# Interface edits in a nanobody against a DUF982 domain-containing protein

The target was a DUF982 domain-containing protein from the Rhizobium/Agrobacterium group.

Target sequence: MEEKMHDRRITPSVPWRTPVYVRIGHGASEAINDAHEALHYLNVRWPTERGKKYTLACVTCANAVERRESAEVAREAFIAAAIEALILA

Starting nanobody, numbered sequentially along the chain: EVQLLESGGGEVQPGGSLRLSCAASGFTFSKSVMSWYRQAPGKQREWVSTITDDGGTGYAESVKGRFTISRDNAKNTLYLQMSSLRAEDTAVYYCAKPQFRGGIFLGGSYQYWGQGTLVTVKP

Co-folded model of the target and the binder:
Amino acid sequence: MEEKMHDRRITPSVPWRTPVYVRIGHGASEAINDAHEALHYLNVRWPTERGKKYTLACVTCANAVERRESAEVAREAFIAAAIEALILA
Amino acid sequence: EVQLLESGGGEVQPGGSLRLSCAASGFTFSKSVMSWYRQAPGKQREWVSTITDDGGTGYAESVKGRFTISRDNAKNTLYLQMSSLRAEDTAVYYCAKPQFRGGIFLGGSYQYWGQGTLVTVKP
């Protein structure tokens, strides 16, 4: 991928190999495709009950967005948090 | 205010072990998430491990199974037990305290950092 050559200032998140699907409430599930989307979801959409998996997902997703960790490690942490929160679809 | 001081670095043979310590002050250590990062020469600083205030742990894939993060809240000290060390583990290791505002992690650039301790794995 030539993102660096096309987007000289932007460092987009590496997409996950497979999306993670989550559902809050009664709607259709939502696809989360990378650590940046995951971090937004963790910060903005997450249920009020927040345990240790939530905290680890926040740290790992932020590090993946900043290219300090692999995207797939962040995906695993996000899945664990979604299971903890009972929102994994 | 927030102070983090790493120690325990040194030279070690491949396959060897080291235990790093980080003395912390200026905040309520027992209620804080704590992390280790490392930076090899010419590379970006990378996340190594995180431990939560209630003992949850996470590890980078490159160190999983070889490194163990722990904490001693009575001593305000964070530890990293490193074993099965490899040449690629050579780096300056940093203790970090993440910042949260209203429950939101502010990102890696806004963490408090120690001075670092050098680990060298020699051939």

All structures and effects on binding were a prediction model's estimates, presumably reasonable but not measured.

## The hydrophobic stretch of CDR3

Trial 1 made Ile104→Gln in the binder's CDR3, where isoleucine rested against target Asn43. With this edit, the binder was predicted to bind about as well as the parent, the best design so far, which was retained. Gln104 still lay against Asn43, suggesting that this contact did not require a hydrophobic side chain.

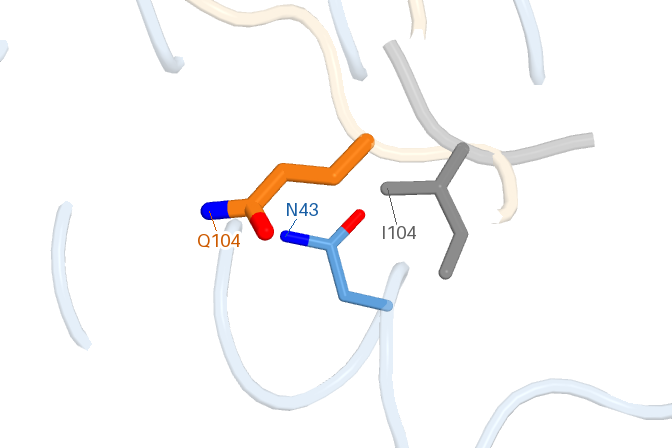
Ile104→Gln beside target Asn43, with the old side chain in gray, the new one in orange and the target in blue. Each close-up shows one of several predicted models, with close polar atoms joined by dashes; the discussion ignores those that don't recur across predictions.

Trial 2 combined Phe105→Tyr and Ser109→Thr in CDR3. Phe105 covered target Cys58, Val59 and Ala62, while Ser109 grazed target Glu66. Neither parent nor variant was clearly the better predicted binder, so the parent stayed. Tyr105 covered the same helical patch, probably because it preserved the aromatic ring, and Thr109 made no consistent contact.

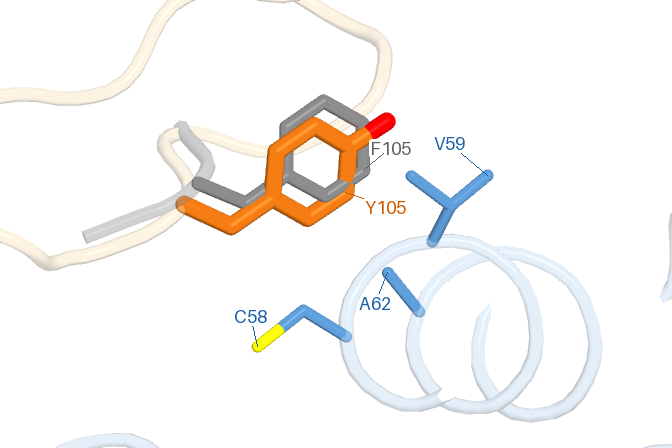
Phe105→Tyr with target Cys58, Val59 and Ala62.

## CDR2 and the target helix around Leu56

Trial 3 introduced Thr52→Glu in CDR2, where threonine sat against target Thr55 and Leu56. The modelled interaction lost strength relative to the parent, and the edit was dropped. The variant could not be placed reliably on the target; a longer, charged side chain may have been a poor partner for the nonpolar Leu56.

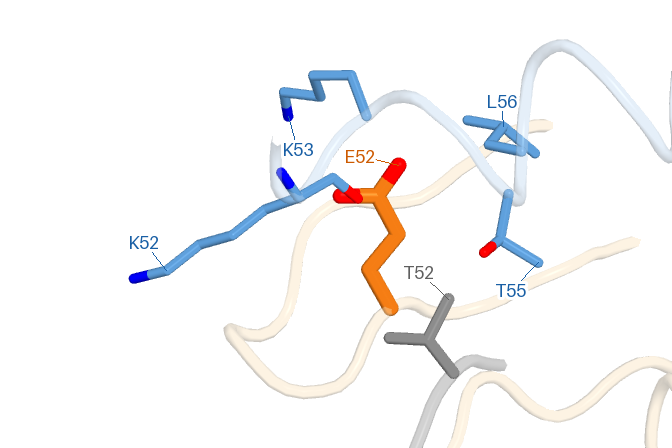
Thr52→Glu with target Lys52, Lys53, Thr55 and Leu56.

Trial 4 paired Gly58→Lys in CDR2 with Ile104→Val in CDR3. The glycine had brushed target Leu56, and the isoleucine had contacted target Asn43. Together the edits decreased predicted affinity and were discarded. No dependable binding arrangement emerged, and the cost of adding a long cationic side chain could not be separated from that of shortening residue 104.

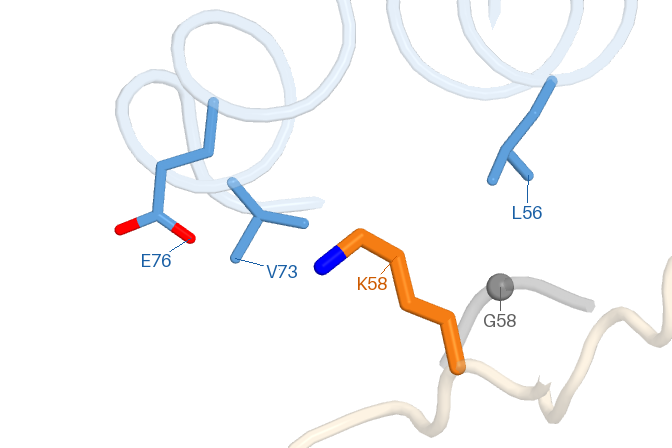
Gly58→Lys with target Leu56, Val73 and Glu76.

Trial 5 made Thr50→Val in CDR2 and Ile104→Leu in CDR3, replacing residues that touched target Leu56 and Asn43, respectively. Predicted binding went down, and neither edit was kept. The geometry of the complex was uncertain. Although both edits preserved size, the lost hydroxyl at 50 or the shifted branching at 104 might have mattered.

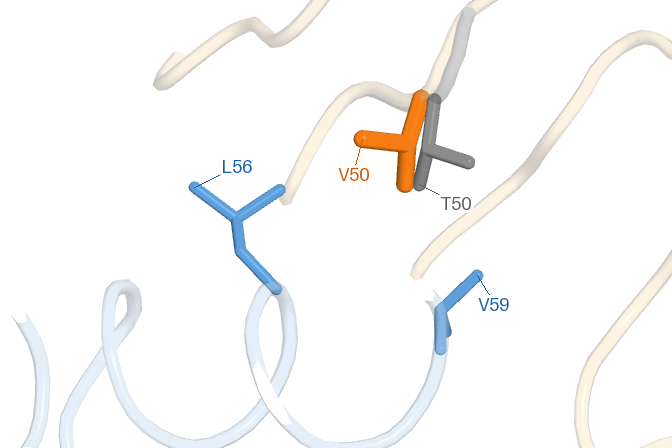
Thr50→Val with target Leu56 and Val59.

## CDR1 and CDR3

Trial 6 tested Val33→Ala in CDR1, where valine lightly touched target Thr55. The edited binder was expected to bind about equally well and was not adopted. Ala33 kept the marginal contact, which may explain the tolerance. Elsewhere, the backbone of binder Phe105 gained a hydrogen bond to target Asn43, while binder Thr52 lost its packing against target Leu56.

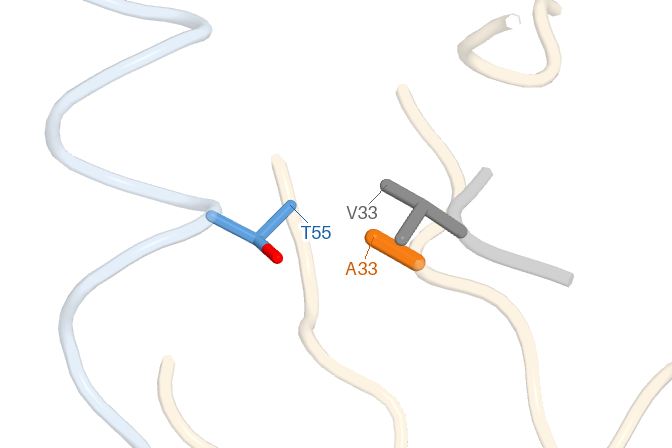
Val33→Ala with target Thr55.

Trial 7 combined Val33→Gln, at that same light contact, with Gly108→Arg in CDR3, where the glycine backbone hydrogen-bonded to target Glu66. Of the two designs, the parent was the better predicted binder and remained in place. The variant had no well-defined position on the target. Arginine could in principle pair with Glu66, but either enlarged side chain may have been hard to accommodate.

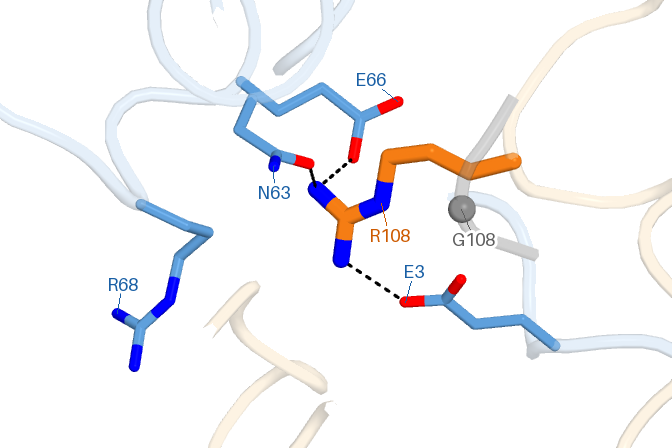
Gly108→Arg with target Glu3, Asn63, Glu66 and Arg68.

Trial 8 made Ile104→Tyr at the CDR3 contact with target Asn43. The computed interaction kept roughly the strength of the parent, which stayed. Tyr104 lay against Asn43, and the backbone of binder Phe105 gained a hydrogen bond to that residue. The similar results with isoleucine, glutamine and tyrosine suggested a fairly permissive position.

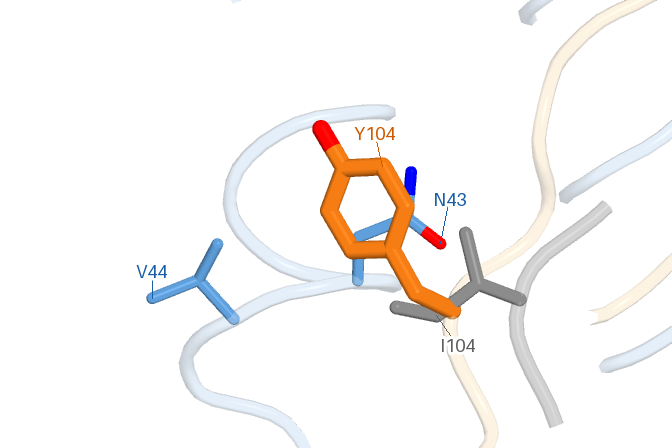
Ile104→Tyr with target Asn43 and Val44.

## The glycine positions of CDR2

Trial 9 introduced Gly58→Val, where glycine only skimmed target Leu56. The edit left predicted affinity essentially unaltered and was not kept. Val58 made only glancing contacts with target Leu56 and Val73, probably burying too little surface to help. Binder Phe100 took over from binder Thr52 in packing against target Thr55.

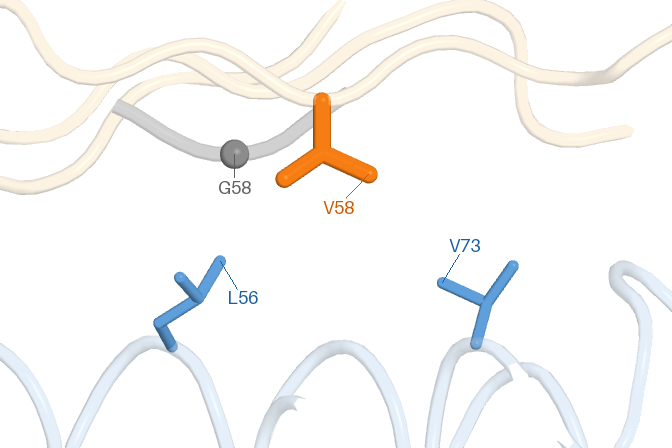
Gly58→Val with target Leu56 and Val73.

Trial 10 made Gly56→Val, at a glycine just within reach of target Lys52 and Leu56. Predicted binding went up, and the variant became the parent. Val56 packed against Lys52, plausibly using the hydrocarbon part of the lysine as a nonpolar surface. Binder Trp47 also gained contact with target Val73, while binder Thr52 loosened from target Thr55 and Leu56.

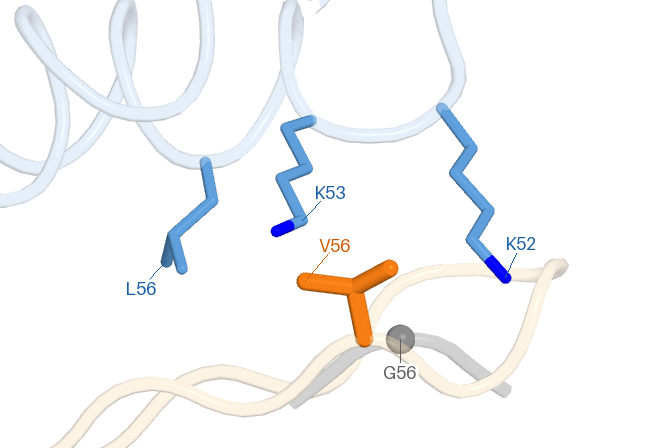
Gly56→Val with target Lys52, Lys53 and Leu56.

Trial 11 paired the reversion Val56→Gly with Gln111→Phe in CDR3. Val56 had rested on target Lys52, whereas Gln111 had no regular partner on the target. With both edits, the binder was predicted to bind far worse, and the parent was retained. No reliable complex was obtained. Losing the valine probably contributed, although Phe111 may have added a penalty of its own.

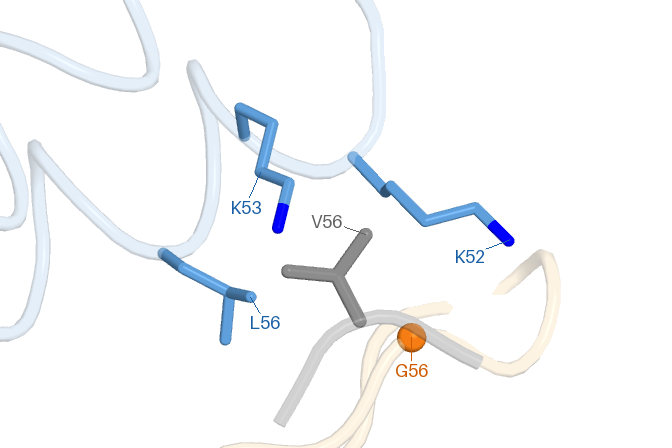
Val56→Gly with target Lys52, Lys53 and Leu56.

Trial 12 tested Gly58→Ser at the faint contact with target Leu56. The parent was by far the better predicted binder of the two and was kept. The variant's placement was uncertain, so contacts offered no explanation. Size alone seemed an unlikely cause, since the larger valine had been tolerated here, albeit before Val56 was present.

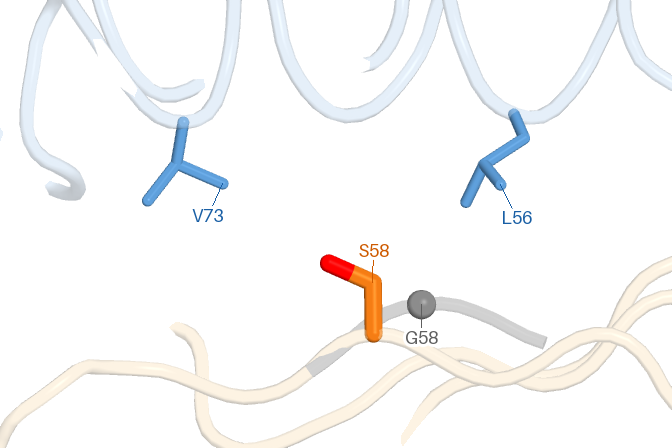
Gly58→Ser with target Leu56 and Val73.

## The loops along the target helix from Thr55 to Glu66

Trial 13 made Phe105→Gly in CDR3, where the parent's ring lay over target Val59 and Ala62. The modelled interaction lost a great deal of strength, and the edit was rejected. The variant had no dependable bound position. Glycine presumably left the hydrophobic patch uncovered and may also have made the loop more flexible.

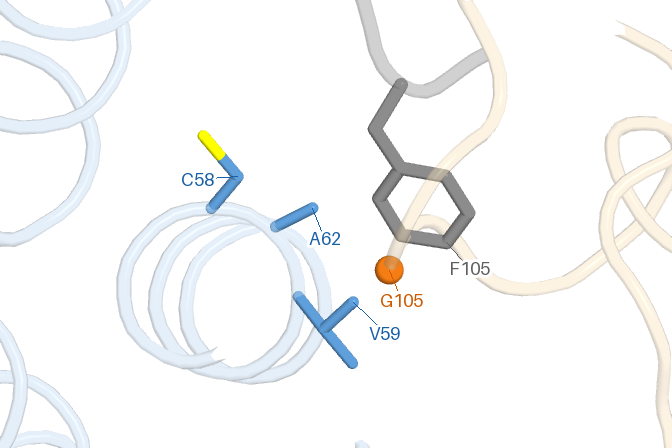
Phe105→Gly, with the variant laid onto the parent's pose, beside target Cys58, Val59 and Ala62.

Trial 14 introduced Gly107→Asp in CDR3, where glycine grazed target Glu66. The edit decreased predicted affinity and was dropped. Asp107 pressed against Glu66, and the two negative charges probably repelled each other. The backbone hydrogen bonds from binder Gly108 to Glu66 and from binder Arg45 to target Arg68 disappeared, as did the contact of binder Trp47 with target Val73. New packing by binder Tyr37, Thr50 and Thr52 apparently did not compensate.

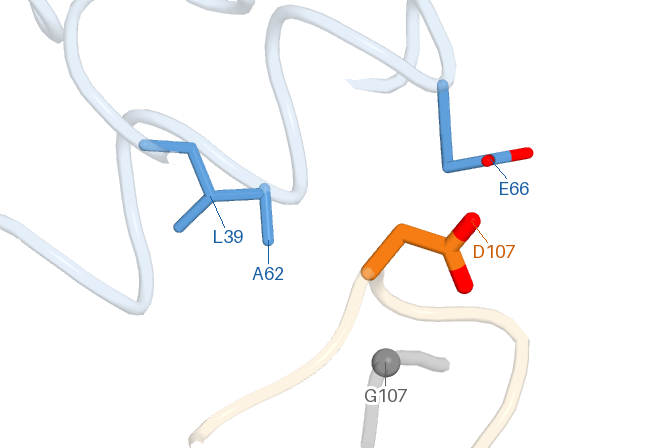
Gly107→Asp with target Leu39, Ala62 and Glu66.

Trial 15 combined Thr52→Phe and Gly58→Leu in CDR2. In the parent, both residues lightly touched target Leu56, and Thr52 also brushed target Thr55. Predicted binding fell sharply, and the pair was discarded. The variant could not be positioned with confidence. The added bulk may have crowded the helix, though neither edit was tested alone.

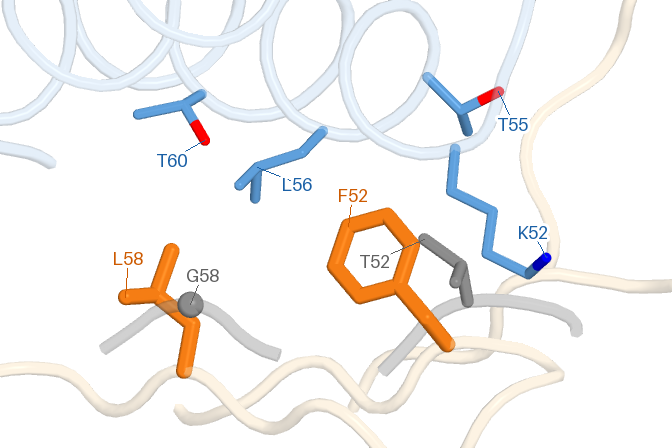
Thr52→Phe and Gly58→Leu with target Lys52, Thr55, Leu56 and Thr60.

Trial 16 paired Gly58→Leu, next to target Leu56, with Phe105→Trp, where phenylalanine covered target Val59 and Ala62. So edited, the binder was expected to bind far worse, and the parent stayed. The bound arrangement was unresolved. Tryptophan may have been too large for the patch, but Leu58, shared with the preceding trial, was also a plausible cause.

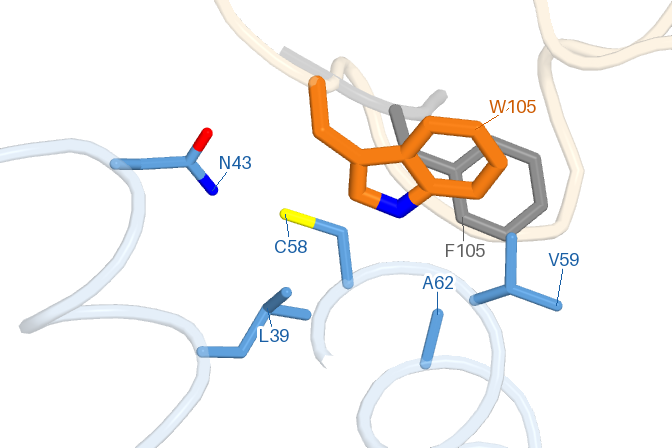
Phe105→Trp with target Leu39, Asn43, Cys58, Val59 and Ala62.

Trial 17 made Tyr59→Phe in CDR2 and Gly108→Asn in CDR3. Tyr59 had skimmed target Glu69 and Val73, and the Gly108 backbone had hydrogen-bonded to target Glu66. Of the two designs, the variant was the better predicted binder, and both edits were carried forward.

Asn108 hydrogen-bonded to target Asn63 and Glu66 and packed against the latter, while Phe59 only grazed Val73. Binder Gln44 and Thr52 gained packing against target Arg68 and Thr55, respectively. A neutral amide, able to donate and accept hydrogen bonds, seemed well suited to this polar site, but the gain could not be assigned to either edit alone.

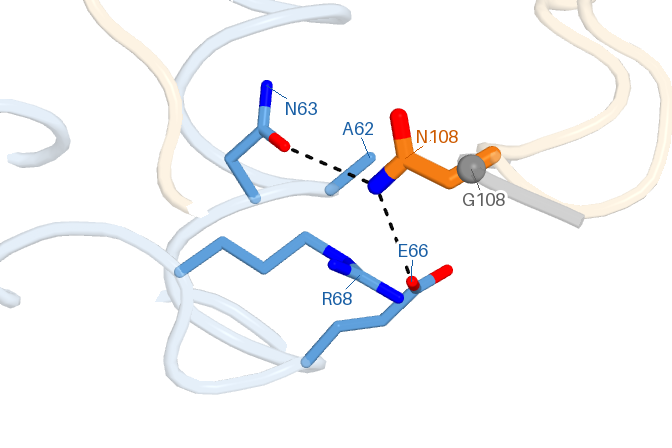
Gly108→Asn with target Ala62, Asn63, Glu66 and Arg68.

## The N-terminal side of CDR3

Trial 18 tested Arg101→Ile, at a residue with no persistent contact with the target. The computed interaction stayed about as strong as the parent's, and the edit was not adopted. Ile101 likewise found no steady partner, which probably explained why removing the charge mattered little.

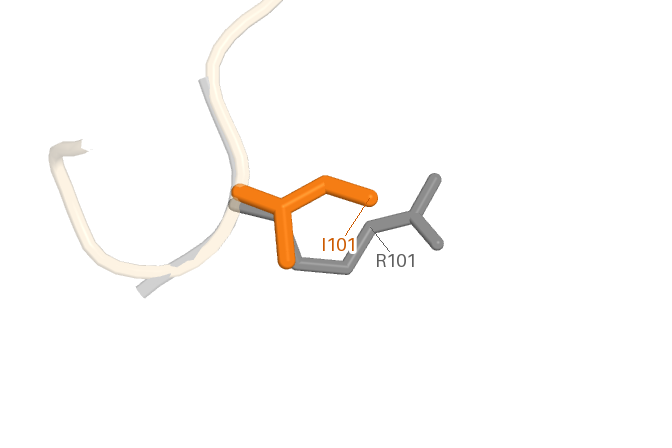
Arg101→Ile, with no target residue close enough to be drawn.

Trial 19 made Pro98→Leu near the start of CDR3, where proline made no consistent contact with the target. The edit increased predicted affinity and was kept. Leu98 reached target Val59, probably extending the hydrophobic contact that binder Phe105 made there. Releasing the backbone constraint of proline may also have helped.

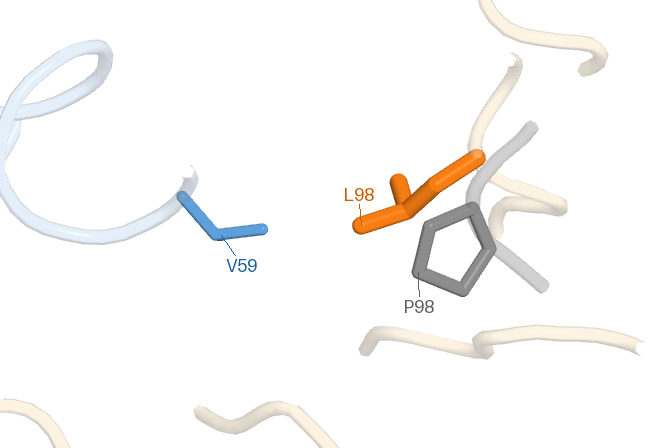
Pro98→Leu with target Val59.

## The interface as a whole

The best design came from trial 19 and carried Gly56→Val, Tyr59→Phe, Pro98→Leu and Gly108→Asn. It was predicted to bind far better than the starting nanobody, and its interface was modelled with confidence.

Final sequence: EVQLLESGGGEVQPGGSLRLSCAASGFTFSKSVMSWYRQAPGKQREWVSTITDDGVTGFAESVKGRFTISRDNAKNTLYLQMSSLRAEDTAVYYCAKLQFRGGIFLGNSYQYWGQGTLVTVKP

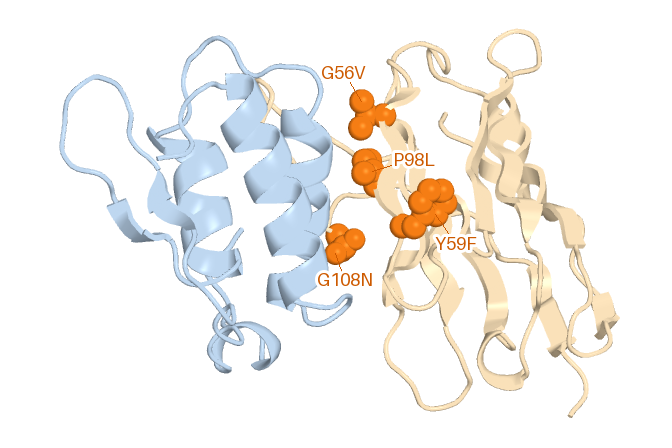
The final complex, with the target in pale blue, the binder in pale orange and the side chains that differ from the start as orange spheres.

The binder's framework supplied contacts that no edit tested directly. Tyr37 hydrogen-bonded to target Asn63, Gln44 to the backbone of target Glu66, and the backbones of Arg45 and Trp47 to target Arg68. Trp47 also lay across target Thr60, Asn63, Glu69 and Val73, and Lys64 formed a salt bridge with target Glu76.

On that base, the predictions favored nonpolar side chains along the target helix: phenylalanine or tyrosine at binder position 105 over target Cys58, Val59 and Ala62, leucine at 98 against target Val59, and valine at 56 against target Lys52 and Leu56. At the polar end of the helix they favored asparagine at 108, bonded to target Asn63 and Glu66, though it was tested only together with binder Phe59. Binder positions 33, 101 and 104 tolerated the single edits tried without benefiting from them.

The predictions also favored keeping the binder's threonines at 50 and 52 and its glycine at 58, where valine was the only replacement seen without a loss. They argued against removing the ring at 105, placing an acidic residue at 52 or at 107 beside target Glu66, and adding bulk at 52 and 58 together.